# Minibinder variants against Thermotoga FabZ

Target, the 3-hydroxyacyl-[acyl-carrier-protein] dehydratase FabZ from Thermotoga sp.: MNIDYVKSILPHRYPFLLVDGVIEESEDRIVAFKNISISDPVFQGHFPEYPIYPGVLIVEGLAQTAGILLLKSVEGIPLFLGIDEARFKKEVRPGDRLIYEVRKLGEKLGTVQVEGVAKVDDKIVAKARLLLGVKKK

Starting minibinder, 92 residues: STEEEKLVEEIRKAMEEVKKKDKKGYRKIVWWLFLGRAPPGSEDVELDPEVMKLLKRLMFLMLELHFKHMANPNSPEVRKAMEEVRRLIEAA

The two are predicted to dock like this:
Amino acid sequence: MNIDYVKSILPHRYPFLLVDGVIEESEDRIVAFKNISISDPVFQGHFPEYPIYPGVLIVEGLAQTAGILLLKSVEGIPLFLGIDEARFKKEVRPGDRLIYEVRKLGEKLGTVQVEGVAKVDDKIVAKARLLLGVKKK
Amino acid sequence: STEEEKLVEEIRKAMEEVKKKDKKGYRKIVWWLFLGRAPPGSEDVELDPEVMKLLKRLMFLMLELHFKHMANPNSPEVRKAMEEVRRLIEAA
């Protein structure tokens, strides 16, 4: 599923939309991706002499991927409420295809907990456990 | 005085508090936030629970900074903020 599908679900737009497409999805799991381009605006300042995709933006991409999963069953605006865990293993650079794998862990008190794993070339580059919600319009 | 200046000051305060509480954990956090990896040999370094709370706050502060940067990369205020944070990284 391409960018048009992603834009039909998520409210994010350039330059804040960090998911290029969806590879797989089910009731409780989604796999999405972003192609990391040298033309991404973050690389203007991070860093001119050695471009590195910031770790926190990897986590934001996982959160947006989780948002696609949540908005299939609930209308609204996805809310990124918290980060319970985060680990970063390998830097991500221009030319990498960043794969977001997200699965739903459960719900508590009107929020949803997910586990996200980011990969490049089938190797884990980051893991995070996230807390999300949905604001109804 | 600006939103960018306030954001950088909050980042600076949080990073200084991490450095004070857990000097070994500080380098790990800097590498995580900016390089997207851990320092070699840091697998055994556990973060203090108070430092973990600061890390969560730092991640949201850094997200906000990167959003401001991506939205207005040529803004003098944003460029100054990015350079100030970069100096904090280089000092680690």
């Amino acid at each position: 599923m391409n960018i048009d599908y992603v834009k039909s679900i998520l409210p994010h737009r350039y330059p804040f939309l960090l998911v290029d497409g969806v590879i797989e999805e089910s009731e409780d799991r989604i796999v999405a991706f972003k192609n990391i381009s040298i033309s991404d605006p973050v690389f203007q300042g991070h860093f001119p002499e050695y471009p590195i995709y910031p770790g926190v933006l990897i986590v934001e991409g996982l959160a947006q991927t989780a948002g696609i999963l949540l908005l299939k069953s609930v209308e609204g605006i996805p809310l990124f409420l918290g980060i319970d865990e985060a680990r970063f293993k390998k830097e991500v650079r221009p030319g990498d295809r960043l794969i977001y794998e997200v699965r739903k862990l459960g719900e508590k008190l009107g929020t949803v907990q997910v586990e996200g794993v980011a990969k490049v070339d089938d190797k884990i580059v980051a893991k995070a456990r996230l807390l999300l919600g949905v604001k109804k319009k | 005085s600006t939103e960018e200046e306030k954001l950088v000051e909050e980042i600076r305060k949080a990073m200084e508090e991490v450095k004070k509480k857990d000097k070994k954990g500080y380098r790990k956090i800097v590498w995580w936030l900016f390089l997207g990896r851990a320092p070699p040999g840091s697998e055994d370094v556990e973060l203090d629970p108070e430092v973990m709370k600061l890390l969560k706050r730092l991640m949201f502060l850094m997200l906000e900074l990167h959003f401001k940067h991506m939205a207005n990369p040529n803004s003098p205020e944003v460029r100054k903020a990015m350079e100030e944070v970069r100096r904090l990284i280089e000092a680690a």

The site on FabZ included a largely hydrophobic helix (Gly55 to Glu60), a strand region (Phe80 to Phe88), and a rim bearing Phe16, Val42 and Phe47. The binder's third helix supplied most of the starting contacts, with its second helix and the following loop near target Phe88 and Lys90. All structures and binding effects described here were computed, not measured.

## The edges of the interface

The first mutant changed binder tryptophan 32 to aspartate, methionine 70 to asparagine, proline 73 to threonine and asparagine 74 to leucine. Predicted affinity decreased sharply from the start. No reliable complex emerged, so new contacts could not be assessed. Binder Met70 had nestled among target Pro15, Pro41, Val42 and Leu57, a nonpolar patch probably ill suited to asparagine.

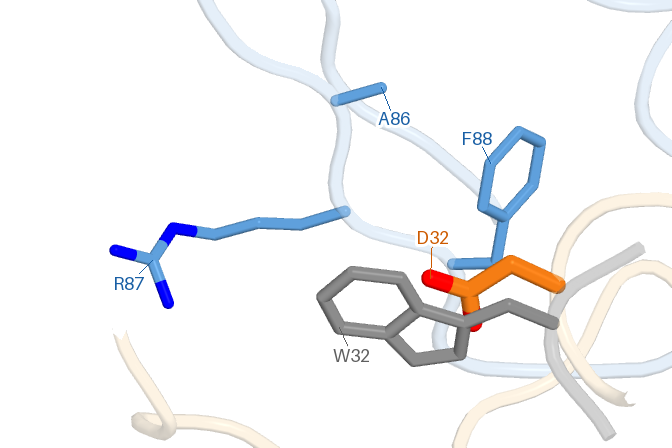
Binder tryptophan 32 (gray) to aspartate (orange), with target Ala86, Arg87 and Phe88 (blue). The close-ups each come from a single predicted structure, whose polar contacts are dashed; the text counts only contacts that most of the models share.

Changing tryptophan 32 to tyrosine, arginine 37 to aspartate, phenylalanine 67 to methionine and histidine 69 to glutamine greatly reduced predicted binding. Binder Asp37 lay near target Glu91, suggesting charge repulsion. Binder Met67 kept the phenylalanine's contact with target Phe16 but not Glu60, and Gln69 hydrogen-bonded to the target backbone at Pro41 and Val42 instead of Gly45.

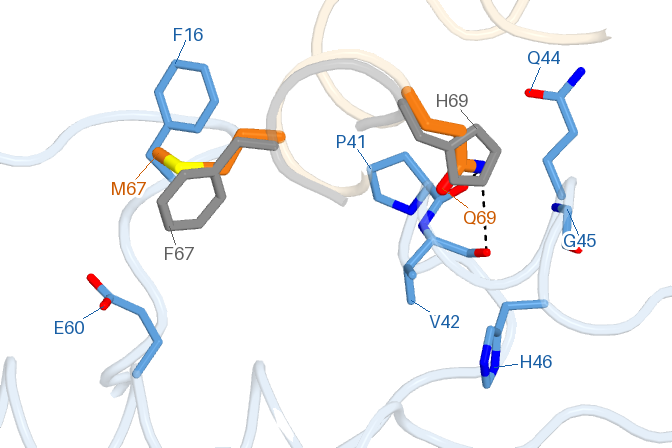
Histidine 69 to glutamine and phenylalanine 67 to methionine, with target Phe16, Val42 and Glu60.

Glycine 36 to phenylalanine, methionine 82 to serine and arginine 86 to tryptophan were together predicted to be very harmful. The binder's placement became uncertain. Its Gly36 had made a backbone hydrogen bond with target Lys90, perhaps relying on glycine's flexibility, and its Arg86 had formed a salt bridge with target Glu49, which tryptophan cannot do. The start remained the best design so far.

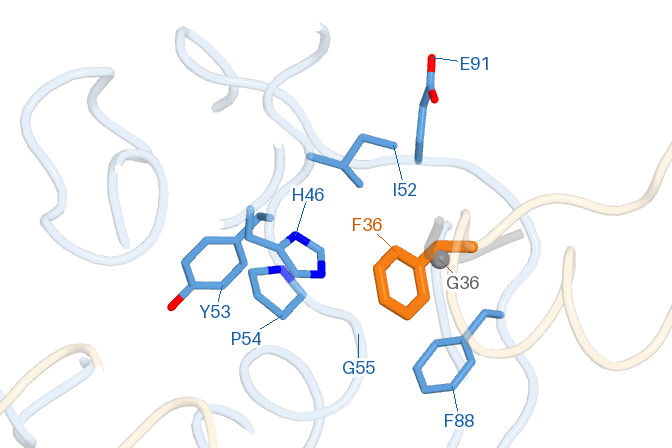
Glycine 36 to phenylalanine, near target Tyr53, Pro54 and Phe88.

With arginine 37 to isoleucine and leucine 47 to tyrosine, predicted affinity increased greatly, and both mutations were carried forward. Binder position 37 moved from target Lys90 to Ile52 and Glu91, while the new tyrosine only grazed target Ala86. The binder also shifted, allowing its Trp32 and Leu33 to form backbone hydrogen bonds with target Gly55 and Val56. This new seating may have mattered more than either side chain's own contacts.

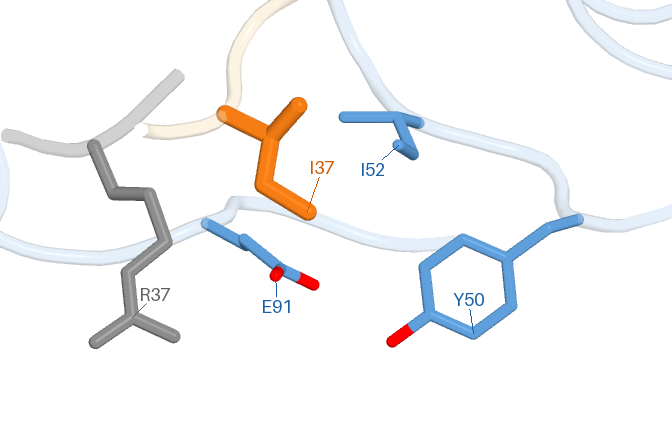
Arginine 37 to isoleucine, with the old binder overlaid on the new pose, beside target Tyr50, Ile52 and Glu91.

## The central helix and its rim

The next mutant combined leucine 35 to phenylalanine, phenylalanine 60 to arginine, histidine 66 to methionine and arginine 79 to glutamine. Predicted binding was essentially unchanged from the best design so far, and none was kept. Binder Phe35 met target Phe47 as leucine had, and binder Met66 retained target His46 and Pro54. Binder position 60 lost its packing against target Phe80, with no evident net cost.

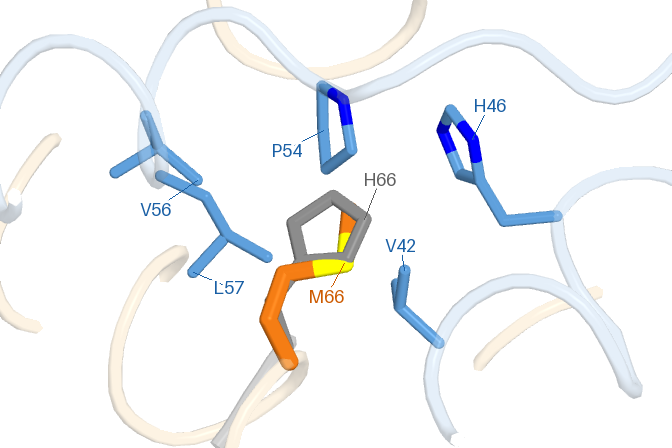
Histidine 66 to methionine, with target His46, Pro54 and Val56.

Valine 45 to proline, histidine 66 to valine and histidine 69 to phenylalanine improved predicted binding, and all were retained. Binder Val66 rested on target Val56 and Leu57, whereas histidine had reached His46, Pro54 and Val56. Binder Phe69 gave up a hydrogen bond to target Gly45 but covered Val42, Gln44 and Gly45. Nonpolar side chains plausibly suited this surface better, although the proline, without a lasting target contact, might have helped by stiffening its loop.

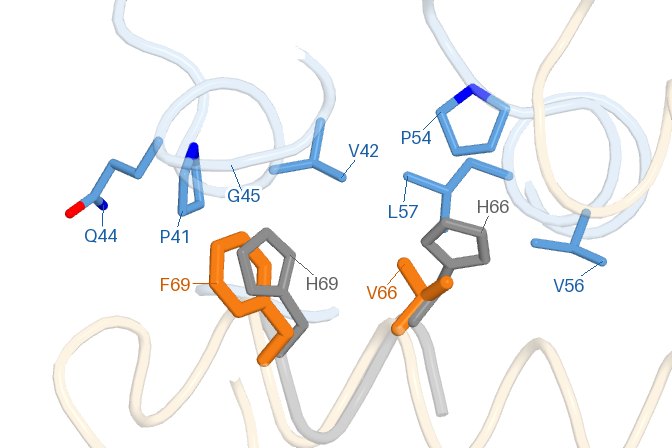
Histidine 69 to phenylalanine and histidine 66 to valine, with target Val42, Gln44, Val56 and Leu57.

## Along the target strand

Tryptophan 32 to aspartate with lysine 56 to threonine was predicted to be harmless, and was not adopted. Binder Trp32 had packed among target Gly55, Ile58, Val59, Phe88 and Ala126. Aspartate kept only the Phe88 contact and the backbone bond to Gly55, but new contacts from nearby binder residues to target Phe88 may have compensated. Binder position 56 switched its hydrogen bond from the backbone of target Leu81 to that of Ile83.

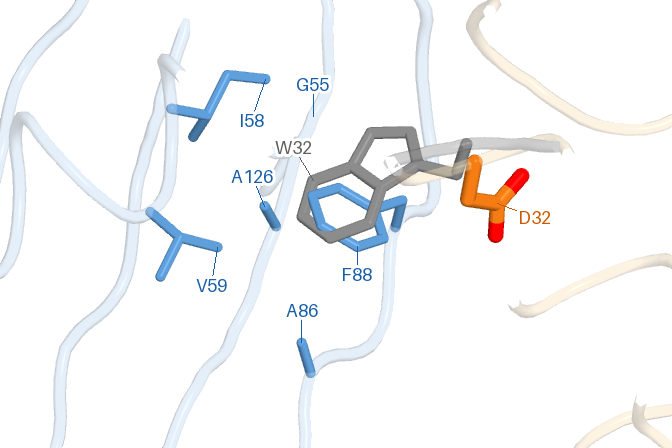
Tryptophan 32 to aspartate, with target Gly55, Ile58 and Phe88.

After arginine 27 to lysine, leucine 55 to valine, lysine 56 to threonine and phenylalanine 60 to lysine, predicted affinity increased slightly, making this the best design so far. Binder Lys60 lay against target Phe80 and hydrogen-bonded to its backbone, where the phenylalanine no longer held a steady contact. Binder Thr56 again bonded to target Ile83. The other two positions made no persistent contact, so these strand interactions offered the likeliest explanation.

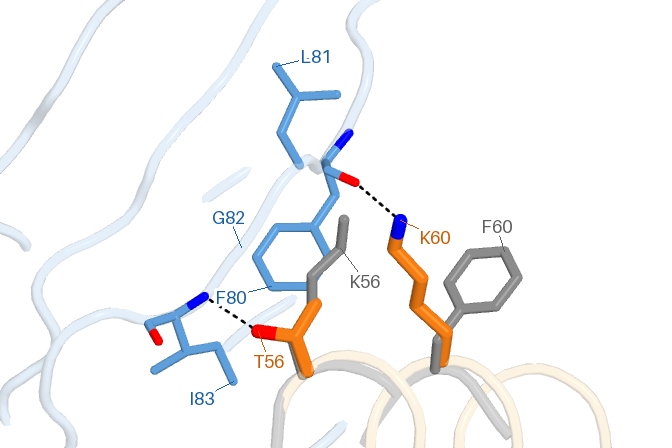
Lysine 56 to threonine and phenylalanine 60 to lysine, along target Phe80 to Ile83.

On this background, tryptophan 32 to aspartate and leucine 54 to alanine left predicted binding about the same, and neither was kept. Binder position 54 did not engage the target. Binder Asp32 again preserved the backbone bond to target Gly55, suggesting that the large ring was dispensable in this pose.

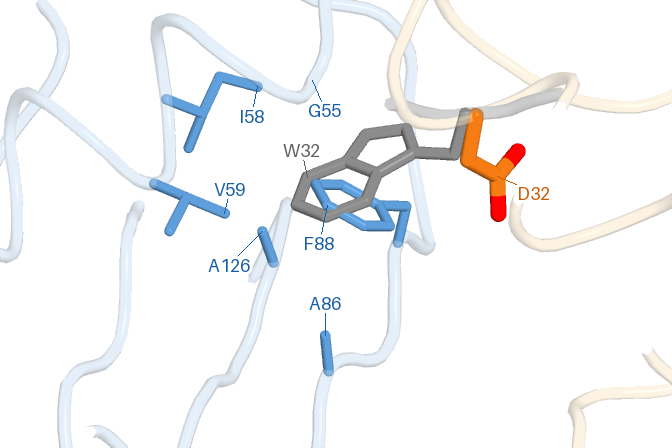
Tryptophan 32 to aspartate, beside target Gly55, Val59, Phe88 and Ala126.

## The rim and the binder's second helix

Valine 66 to tryptophan, phenylalanine 69 to isoleucine and proline 73 to valine decreased predicted affinity and were dropped. Binder Trp66 reached target Val42, His46 and Pro54 but left Leu57. Binder Ile69 lost the aromatic ring's packing, making only a backbone hydrogen bond to target Gln44, which Val73 scarcely reached. Contacts also changed at binder Trp32, so the added bulk may have disturbed the overall fit.

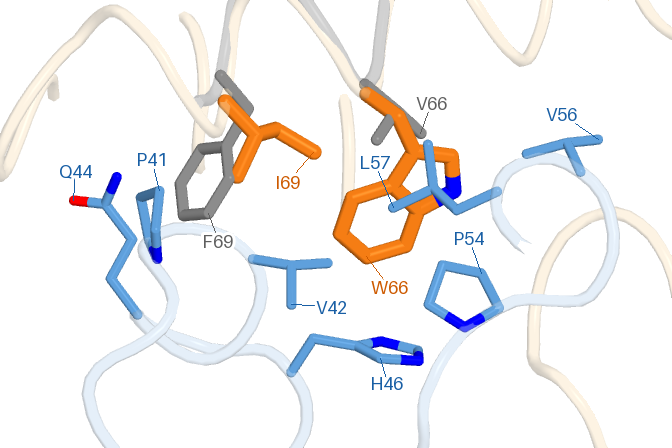
Valine 66 to tryptophan and phenylalanine 69 to isoleucine, with target Val42, Gln44, His46 and Leu57.

A mutant carrying leucine 33 to tyrosine, glycine 36 to isoleucine, tyrosine 47 to alanine and lysine 60 to phenylalanine had greatly reduced predicted binding and was set aside. Binder Tyr47 had by then packed against target Glu85 and Arg87 and bonded to the Ala86 backbone, all of which alanine lost. Hydrogen bonds from binder positions 60 and 32 to target Phe80 and Gly55 also disappeared. The larger residues at binder 33 and 36 gained contacts but may have crowded the area around target Phe88.

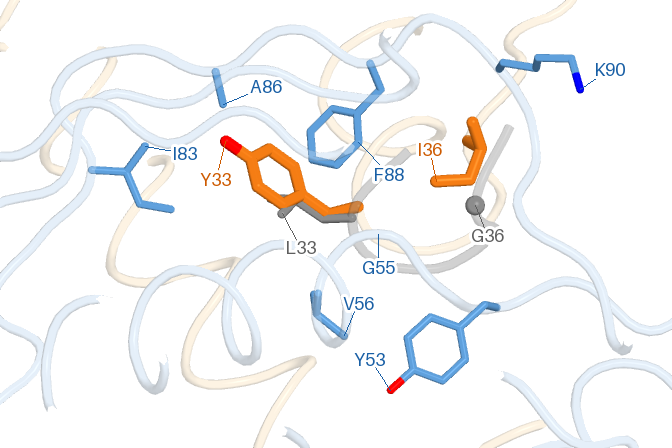
Leucine 33 to tyrosine and glycine 36 to isoleucine, with target Gly55, Val56, Ile83 and Phe88.

Tryptophan 32 to glutamine and isoleucine 37 to arginine were predicted to be harmless, and were not carried forward. Binder Gln32 kept the backbone bond to target Gly55 and added a hydrogen bond to the Phe88 backbone. Binder Arg37 still touched target Ile52 and formed a salt bridge with Glu91. Isoleucine therefore seemed inessential at this stage.

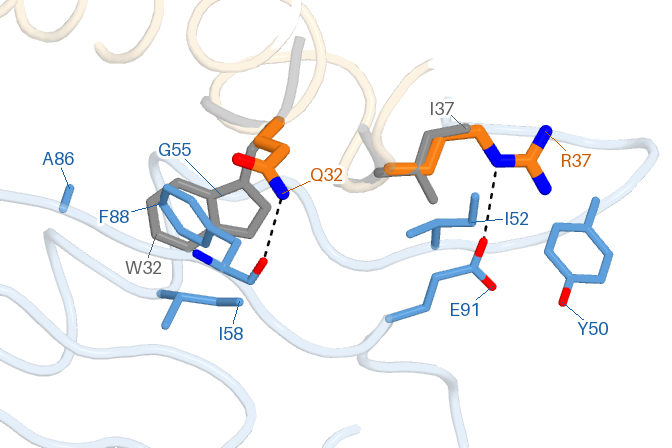
Tryptophan 32 to glutamine and isoleucine 37 to arginine, with target Ile52, Gly55, Phe88 and Glu91.

## Between the target helix and strand

With tyrosine 47 to tryptophan and methionine 59 to tryptophan, predicted affinity barely moved, and the best design so far stood. Binder Trp47 stayed against target Glu85 to Arg87 without tyrosine's hydrogen bond. Binder Trp59 kept methionine's target partners (Val56, Val59, Phe80 and Ile83), adding Glu60 and a bond to the Val56 backbone, while binder Lys60 lost its packing on target Phe80. Gains and losses may have cancelled.

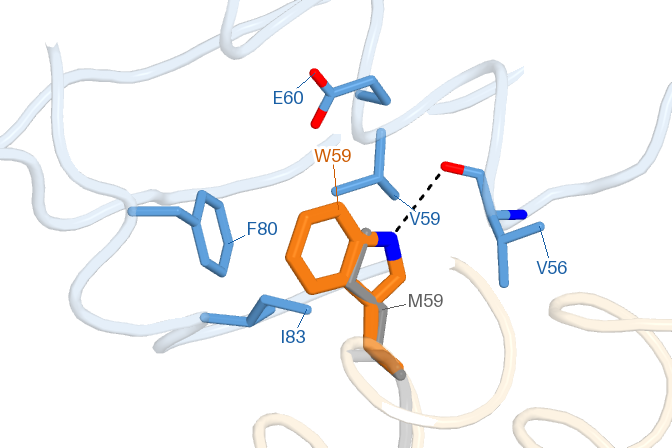
Methionine 59 to tryptophan, among target Val56, Val59, Glu60, Phe80 and Ile83.

Tryptophan 32 to tyrosine, phenylalanine 69 to leucine and arginine 79 to asparagine left predicted binding effectively unchanged and were not retained. Binder Tyr32 preserved most of tryptophan's packing and bonded to the target backbone at Lys90 and Val125. Binder Leu69 still covered target Val42 and Gly45, whereas binder Asn79 lost arginine's bond to target Gln44, again suggesting a balanced exchange.

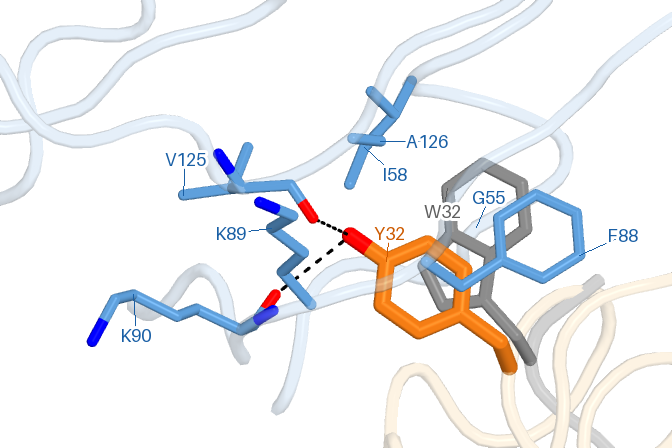
Tryptophan 32 to tyrosine, with target Gly55, Phe88, Lys90 and Val125.

## The whole interface

The best design overall: STEEEKLVEEIRKAMEEVKKKDKKGYKKIVWWLFLGIAPPGSEDPEYDPEVMKLVTRLMKLMLELVFKFMANPNSPEVRKAMEEVRRLIEAA

It differed from the start by Lys27, Ile37, Pro45, Tyr47, Val55, Thr56, Lys60, Val66 and Phe69, and its predicted binding was greatly improved, with a confidently modelled interface.

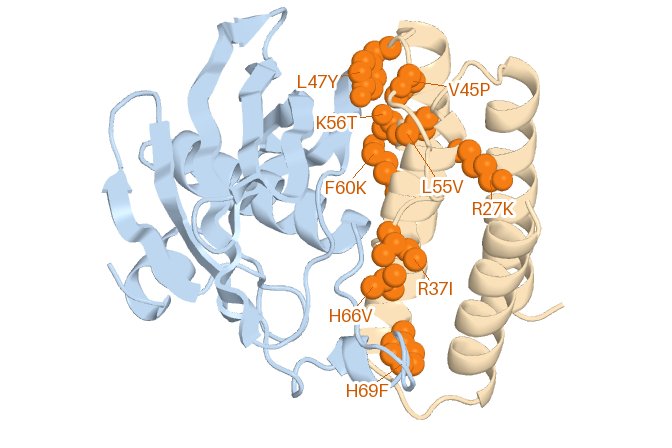
The final complex, with the target pale blue, the binder pale orange and side chains that differ from the start as orange spheres.

The predictions favored a hydrophobic face on the binder's third helix: Met59, Leu63, Val66 and Phe67 against the target helix from Val56 to Glu60, and binder Phe69 and Met70 around target Val42. Along the target strand, they favored side chains that hydrogen-bond to its backbone at binder 56 and 60, and an aromatic residue at 47. Binder 32 and 33 held target Gly55 and Val56 through their backbones, and in that pose position 32 accepted aromatic, polar or acidic side chains. Position 37 accepted isoleucine or arginine.

The predictions disfavored mutants with a bulky replacement for binder Gly36, aspartate at 37 near target Glu91, alanine at 47, tryptophan at 66 or 86, or asparagine at 70. Each came with other mutations, so these were warning signs rather than isolated causes.